# Nanobody design against a fungal inhibitor I9 domain

The target is a fungal inhibitor I9 domain-containing protein, of which this sequence may be one domain.

Target sequence: MRFSTSLLAAAFCAVLVQGKAPLESILVSYDKNTADSVVEAAKKAIIDAGGEITHEYSIFKGFAALAPAEAKASVASVDGATVEVDQEMHIASGSKP

Starting nanobody: QVQLVESGGGLAKPGGSLRLSCVATGTNDNIIIRGWYRQAPGKDRELVAEITIDGKINYADSVKGRFTISRDDAKNAVYLQMSDLKSEDTAVYYCNIIKYIRRGGREPPRSYWGQGTRVTVSS

Here is the predicted structure of the unmutated complex.
């Protein structure tokens, strides 16, 4: 392990700020044959990582969430899951700063 | 190619009304949810209202009793009647649909967004 204790002390201050990790607005959806336990585990993973479930759908298996990148990646790795980031669909003009 | 075109935004006074419209083109089927979201400056986009193909309607708590969502399947349209407007309703309003790519497919549904229509409520 090459990390020094003084680097960890500075990172500790950054870790305190990390309690407000950036969240992305995502839609998570599943094949209709996906077990409900898979969907519930995904929601729990997002919440445990500091995210929030913003909407739950009943007509299809899925939900909307604010999720940190690591939870998004974990949820996206499950077969049958599709994760869309709202920002990819949000830019209408194609211009950005 | 799926396109959503919002209209009806504009300037209103507190207590006033506006009616937003959204027409989808490039698709007429496999749409299972139609909705409205909004994004105020400096805030995350939030759900305002949605209506499912089977007629279930959901509203954000902040708009219940003031806003009404409806749809016209023949026109491939969804509407938001906004009444008793408040300054807090100032935002860009986005039309959203969730649809399957093809009938009977195994893939999860996809989400599509319009470009937004601005609503400003000021005294």
């Amino acid at each position: 392990m090459r990390f020094s204790t003084s680097l960890l002390a500075a990172a500790f201050c950054a870790v305190l700020v990390q309690g407000k990790a950036p969240l992305e607005s995502i839609l998570v959806s599943y094949d209709k044959n996906t077990a409900d336990s898979v969907v519930e585990a995904a929601k729990k993973a997002i919440i445990d990582a500091g995210g929030e479930i913003t909407h739950e759908y009943s007509i299809f298996k899925g939900f909307a969430a604010l999720a940190p990148a690591e939870a998004k990646a974990s949820v996206a790795s499950v077969d049958g899951a599709t994760v869309e980031v709202d920002q990819e669909m949000h830019i209408a003009s194609g211009s950005k700063p | 190619q799926v396109q959503l075109v919002e209209s009806g935004g504009g300037l209103a006074k507190p207590g006033g009304s506006l009616r937003l419209s959204c027409v989808a083109t490039g698709t007429n089927d496999n749409i299972i949810i139609r909705g409205w979201y909004r994004q105020a400056p400096g805030k995350d986009r939030e759900l305002v209202a949605e209506i499912t193909i089977d007629g279930k309607i959901n509203y954000a708590d902040s708009v219940k009793g003031r806003f009404t969502i409806s749809r016209d399947d023949a026109k491939n349209a969804v509407y938001l009647q906004m009444s008793d407007l408040k300054s807090e309703d100032t935002a860009v309003y986005y039309c959203n649909i969730i649809k399957y790519i093809r009938r009977g497919g195994r893939e999860p549904p996809r989400s599509y967004w319009g470009q937004g229509t601005r609503v400003t409520v000021s005294s």

The target's site spans strand residues S25, L27, S29, E52, H55, Y57, L66, T82, E84 and V85, loop residues D31, S58, I59, F60, G80 and D86, and helical M89. Numbering runs sequentially along each chain rather than following an antibody scheme.

All structures and binding outcomes here come from evaluating computer-generated interfaces, and none is measured. Each round mutates the current lead, the best nanobody so far. At first that is the starting design, whose placement on the target is uncertain.

## Round 1

Problem: What does R106->Y/S111->D, in CDR3, do to the starting design?

Solution: It is predicted to bind worse, so the starting design stays. Neither version has a reliable pose, which leaves no contacts to explain the drop.

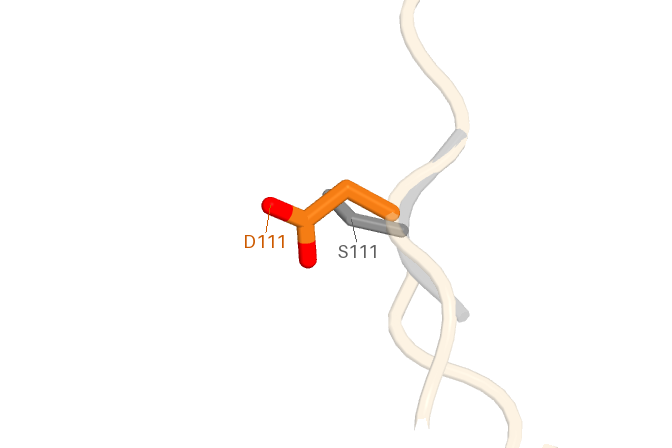
S111->D, with the old binder overlaid on the new pose, shows the old side chain in gray and the new in orange, with no target residue (blue) near enough to draw. In every panel, a dashed line is a polar contact in that particular model; only those that persist from model to model count as bonds in the text.

## Round 2

Problem: How does I33->P/Y100->D, in CDR1 and CDR3, compare?

Solution: The variant ranks lower and is dropped. Two large hydrophobic side chains are gone, but with placement still uncertain, the cause is unknown.

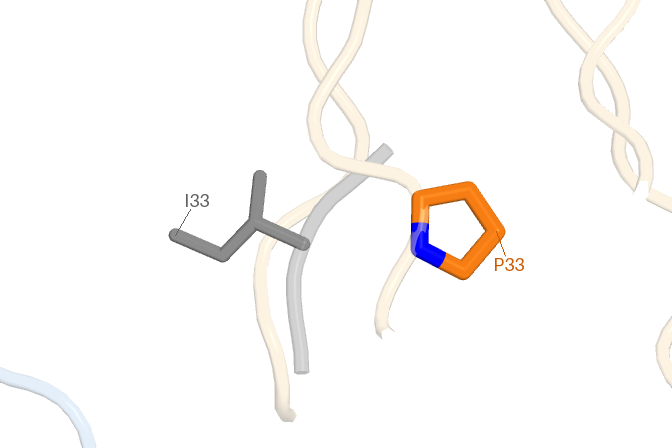
I33->P is shown with the old binder overlaid on the new pose and no target residue within drawing range.

## Round 3

Problem: What follows from P108->V/S111->P in CDR3?

Solution: This pair is predicted to stabilize the complex greatly and becomes the current lead. A well-defined pose appears, with V108 against target T82 and P111 against target L27 and E84. Moving a proline may reshape the loop so that nonpolar side chains meet the target's strands, though neither mutation can be credited alone.

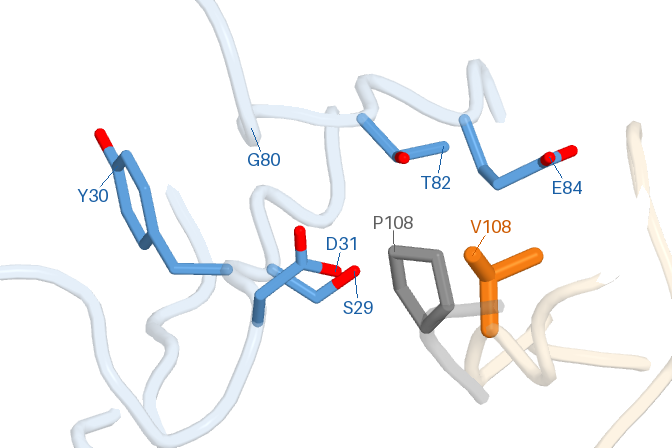
P108->V is shown with target S29, Y30, D31, G80, T82 and E84.

## Round 4

Problem: How does I32->F/V108->T, in CDR1 and CDR3, fare?

Solution: It is a far poorer predicted binder and is discarded. In the current lead, I32 rests on target I59 and F60, and V108 on target T82. The variant has no dependable pose. Phenylalanine may be too bulky, or threonine too polar despite its valine-like shape.

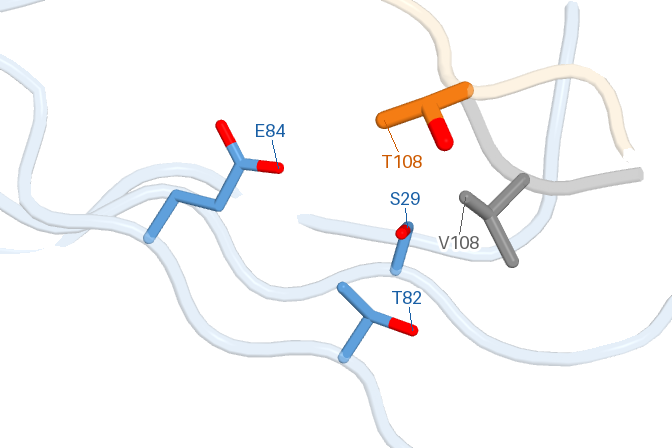
V108->T is shown with target S29, T82 and E84.

## Round 5

Problem: What is the effect of T52->K/V108->I, in CDR2 and CDR3?

Solution: The design ranks much lower, and the current lead stays. I108 meets target T82 as valine does. T52 grazes target I59, while K52 grazes both it and target S58. Such similar contacts do not explain the large loss.

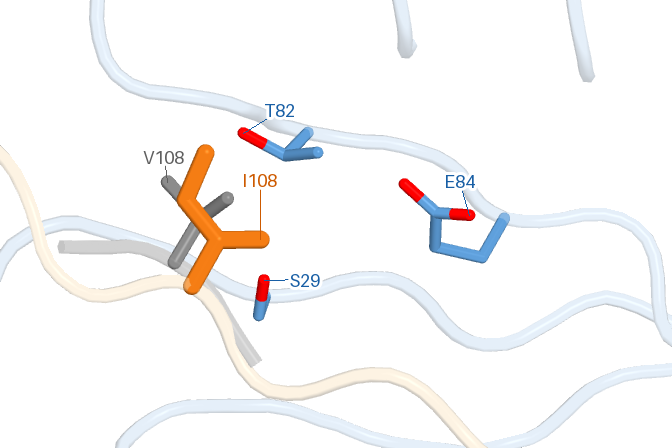
V108->I is shown with target S29, T82 and E84.

## Round 6

Problem: What does R110->H in CDR3 do by itself?

Solution: The nanobody is predicted to bind more tightly and becomes the current lead. R110 forms a salt bridge with target E84, whereas H110 makes a hydrogen bond and still packs there. Elsewhere, binder R45 loses its salt bridge to target D86, and binder I98 leaves target Y57. The gain despite these losses suggests that a compact hydrogen-bonding ring fits here better than a long, charged chain.

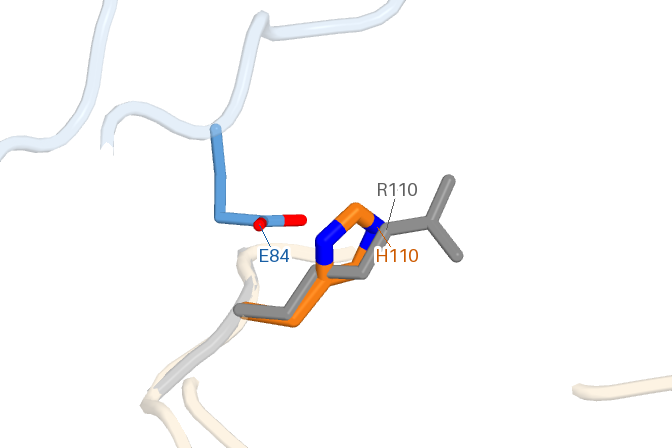
R110->H is shown beside target E84.

## Round 7

Problem: How does R106->Y/H110->R in CDR3 compare?

Solution: It is predicted to bind far more weakly and is not kept. R106 has a salt bridge to target D31 and a hydrogen bond to target T82, but tyrosine only brushes D31. R110 regains its salt bridge to target E84, while binder I98 and P111 pick up packing on target Y57 and E84, respectively. Undoing round 6 probably costs something, and losing the charge at 106 may add to it.

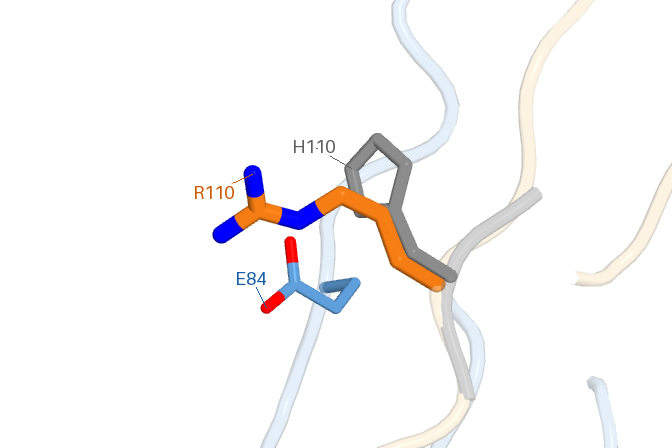
H110->R is shown beside target E84.

## Round 8

Problem: What comes of I53->L/P109->A, in CDR2 and CDR3?

Solution: The pair is predicted to destabilize the complex sharply, so the current lead stands. Either residue at 53 only skims target I59. P109 lies against target S29 and F60; alanine keeps the F60 contact and makes a backbone hydrogen bond to S29. Binder W113 loses its packing on target E88. Proline's rigidity may matter more than the new bond, though I53->L could contribute.

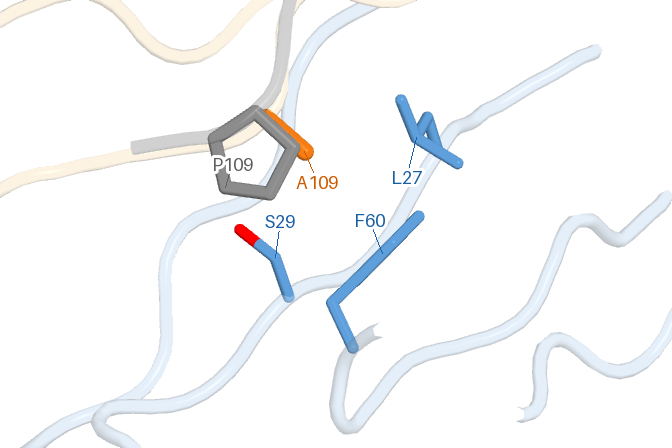
P109->A is shown with target L27, S29 and F60.

## Round 9

Problem: How does R106->K/E107->L in CDR3 fare?

Solution: This is a better predicted binder and becomes the current lead. K106 keeps the salt bridge to target D31 but gives up the hydrogen bond to target T82. Position 107 has no consistent contact before or after.

In the binder's framework, R45 gains a hydrogen bond to target S25 and a salt bridge to target D86, and Y94 settles on target M89, while W113 loses contact with target E88. Removing a negative charge may help at this acidic site, but the two mutations' effects cannot be separated.

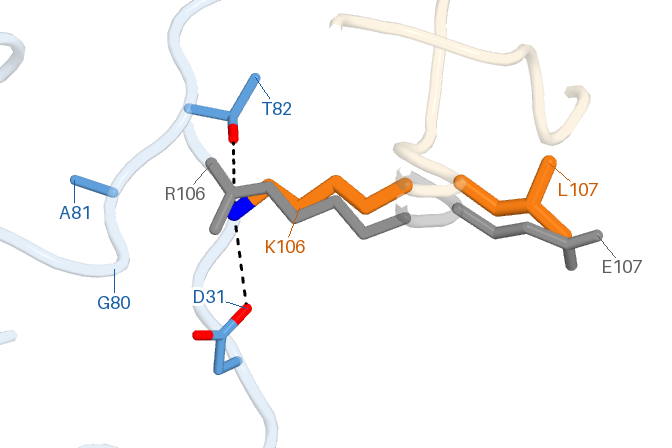
R106->K/E107->L is shown with target D31, G80, A81 and T82.

## Round 10

Problem: What does K56->T/H110->R, in CDR2 and CDR3, do?

Solution: It ranks far lower and is set aside. T56 loses lysine's faint contact with target S58, and R110 again trades the hydrogen bond to target E84 for a salt bridge. Binder I98 gains target Y57, but binder R45 loses its bond to target S25 and binder Y94 leaves target M89. This fits a preference for histidine at 110, although K56->T may share the cost.

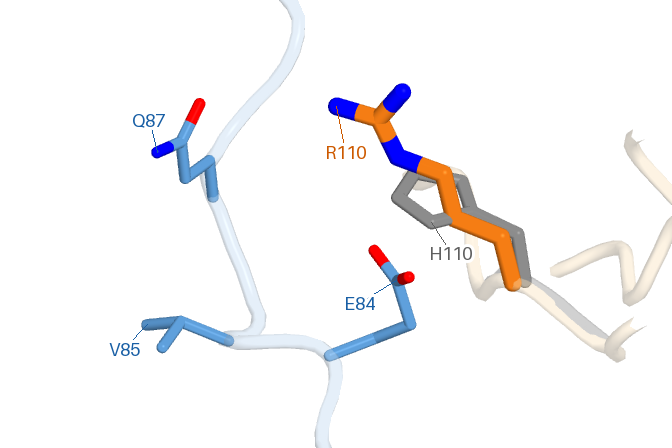
H110->R is shown with target E84, V85 and Q87.

## Round 11

Problem: What is the effect of R103->E/P109->V in CDR3?

Solution: Predicted binding is much worse, and the current lead is unchanged. There, R103 packs and forms a salt bridge with target E84, while P109 covers target L27, S29 and F60. The variant cannot be placed reliably. Glutamate would plausibly repel E84, and valine lacks the ring that may hold the loop in shape.

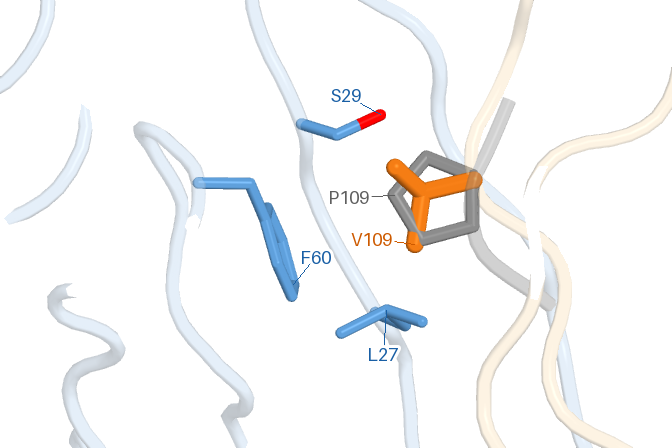
P109->V is shown with target L27, S29 and F60.

## Round 12

Problem: How does E50->P/R103->T, in CDR2 and CDR3, compare?

Solution: It is predicted to destabilize the complex severely and is dropped. The pose becomes uncertain. Proline cannot reproduce E50's hydrogen bond to target H55 and may distort the binder's strand, while threonine cannot replace R103's salt bridge to target E84. Either could account for the loss.

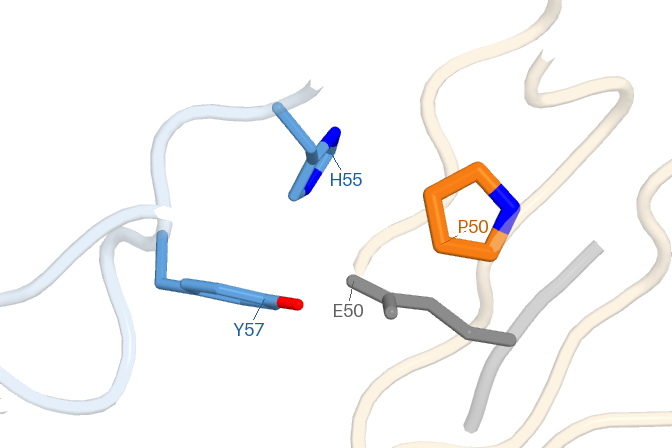
E50->P is shown with target H55 and Y57.

## Round 13

Problem: What follows from D54->S/V108->Y, in CDR2 and CDR3?

Solution: The result is a much poorer predicted binder, so the current lead remains. D54 only grazes target I59, whereas V108 sits against target T82 and E84. The variant has no clear pose. Tyrosine may overfill valine's space, though a structural role for D54 is also possible.

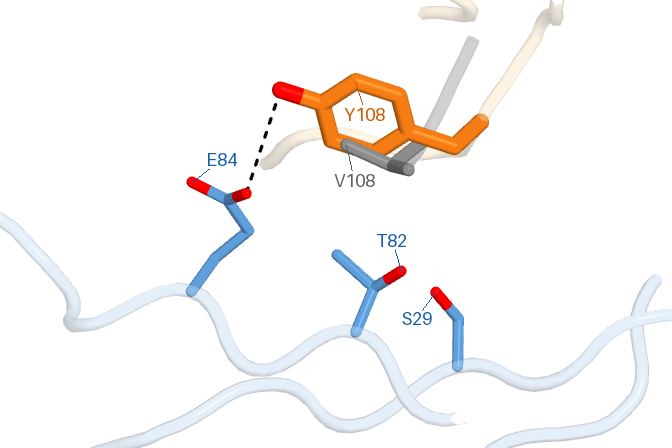
V108->Y is shown with target S29, T82 and E84.

## Round 14

Problem: How does I32->R/Y100->S, in CDR1 and CDR3, fare?

Solution: It is predicted to bind much more weakly and is discarded. R32 still lies on target F60, but S100 loses tyrosine's light touch on that ring. Binder T52 gains packing on target I59, while binder R45 loses its bonds to target S25 and D86, and binder Y94 leaves target M89. Making the surface around F60 more polar may shift the whole nanobody.

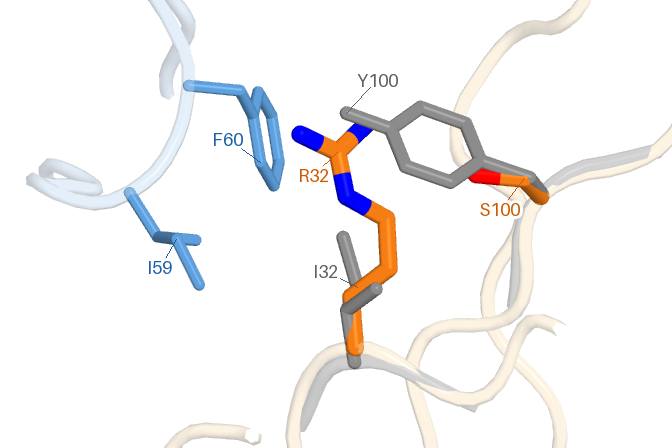
I32->R/Y100->S is shown with target I59 and F60.

## Round 15

Problem: What does I101->M/V108->N in CDR3 do?

Solution: The variant ranks far below the current lead and is not kept. M101 loses isoleucine's marginal contact with target E84. N108 adds a hydrogen bond to target T82 and still packs there, but no longer against E84. Binder I98 also leaves target L27. The new bond may not repay the lost packing.

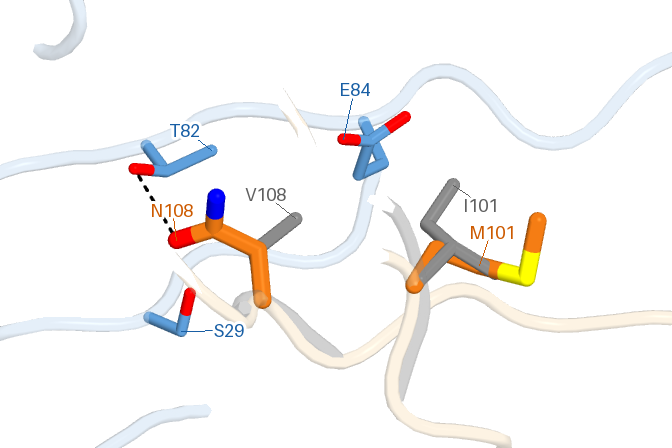
V108->N/I101->M is shown with target S29, T82 and E84.

## Round 16

Problem: What comes of D54->N/I98->P, in CDR2 and CDR3?

Solution: It is predicted to bind far worse, leaving the current lead in place. No trustworthy pose remains. I98 normally packs against target L27 and F60, and proline could both remove that packing and distort the base of CDR3. D54 only skims target I59, but since both of its replacements accompany a lost pose, it may matter too.

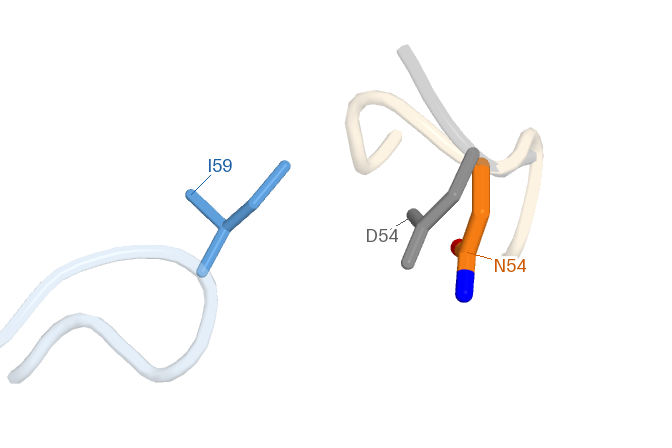
D54->N is shown near target I59, with the variant overlaid on the earlier design's pose.

## Round 17

Problem: What does I53->V in CDR2 do by itself?

Solution: Predicted binding is essentially unchanged, and the current lead is retained. Both side chains just brush target I59, and binder I98 gains packing on target Y57. This peripheral position seems to tolerate trimming, which hints, without proving, that P109->A is the costlier mutation in round 8.

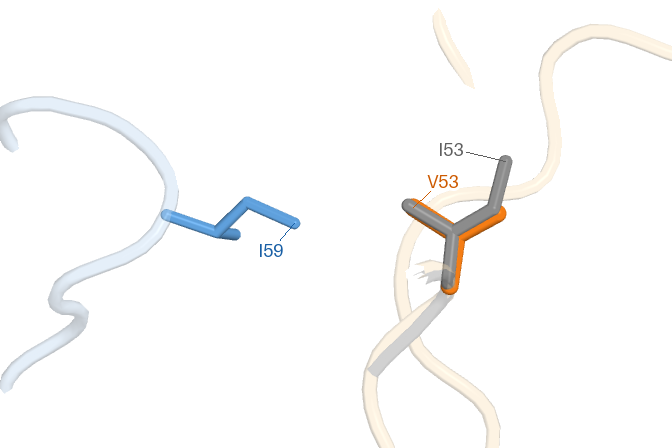
I53->V is shown beside target I59.

## The best design

The round 9 design is the best overall. It carries R106->K/E107->L/P108->V/R110->H/S111->P, all in CDR3, has a confidently modelled interface, and is predicted to bind far better than the start.

Final nanobody: QVQLVESGGGLAKPGGSLRLSCVATGTNDNIIIRGWYRQAPGKDRELVAEITIDGKINYADSVKGRFTISRDDAKNAVYLQMSDLKSEDTAVYYCNIIKYIRRGGKLVPHPYWGQGTRVTVSS

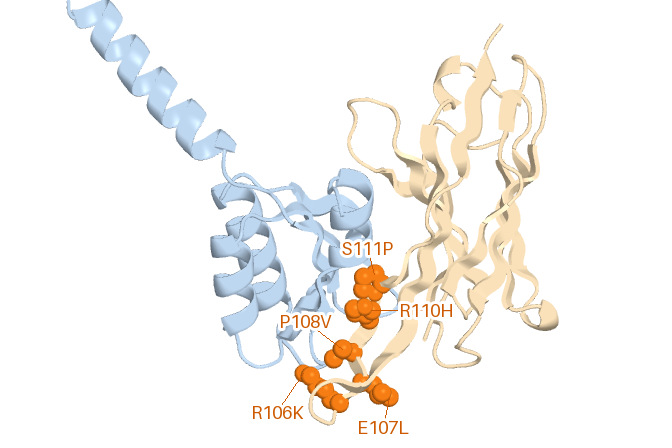
The final complex shows the target in pale blue, the binder in pale orange and the side chains that differ from the start as orange spheres.

## What this target wants

The predictions favor a compact, largely nonpolar CDR3 segment lying across the target's strands. Binder V108 meets target T82 and E84, P109 covers target L27, S29 and F60, and P111 meets target L27 and D86. Aliphatic side chains at binder I32, I33 and I98 extend this packing over target L27, Y57, I59 and F60.

Around that core, they favor positive charges at binder R103, K106 and R45, facing target E84, D31 and D86, respectively. At binder 110, histidine's hydrogen bond to target E84 is preferred over arginine's salt bridge, the only gain traced to a single mutation. Binder E50 supplies a hydrogen bond to target H55, while framework R45, Y94 and W113 pack against target M89. Binder D44 sits near the like charge of target E52, a possible weakness left untested.

The predictions argue against larger or more polar residues at binder 108, replacing I32 or P109, removing the positive charge at 103 or 106, and putting proline at 50 or 98. These cautions all come from paired mutations, so each position's share is uncertain. An extra hydrogen bond or salt bridge is not enough by itself to improve predicted binding.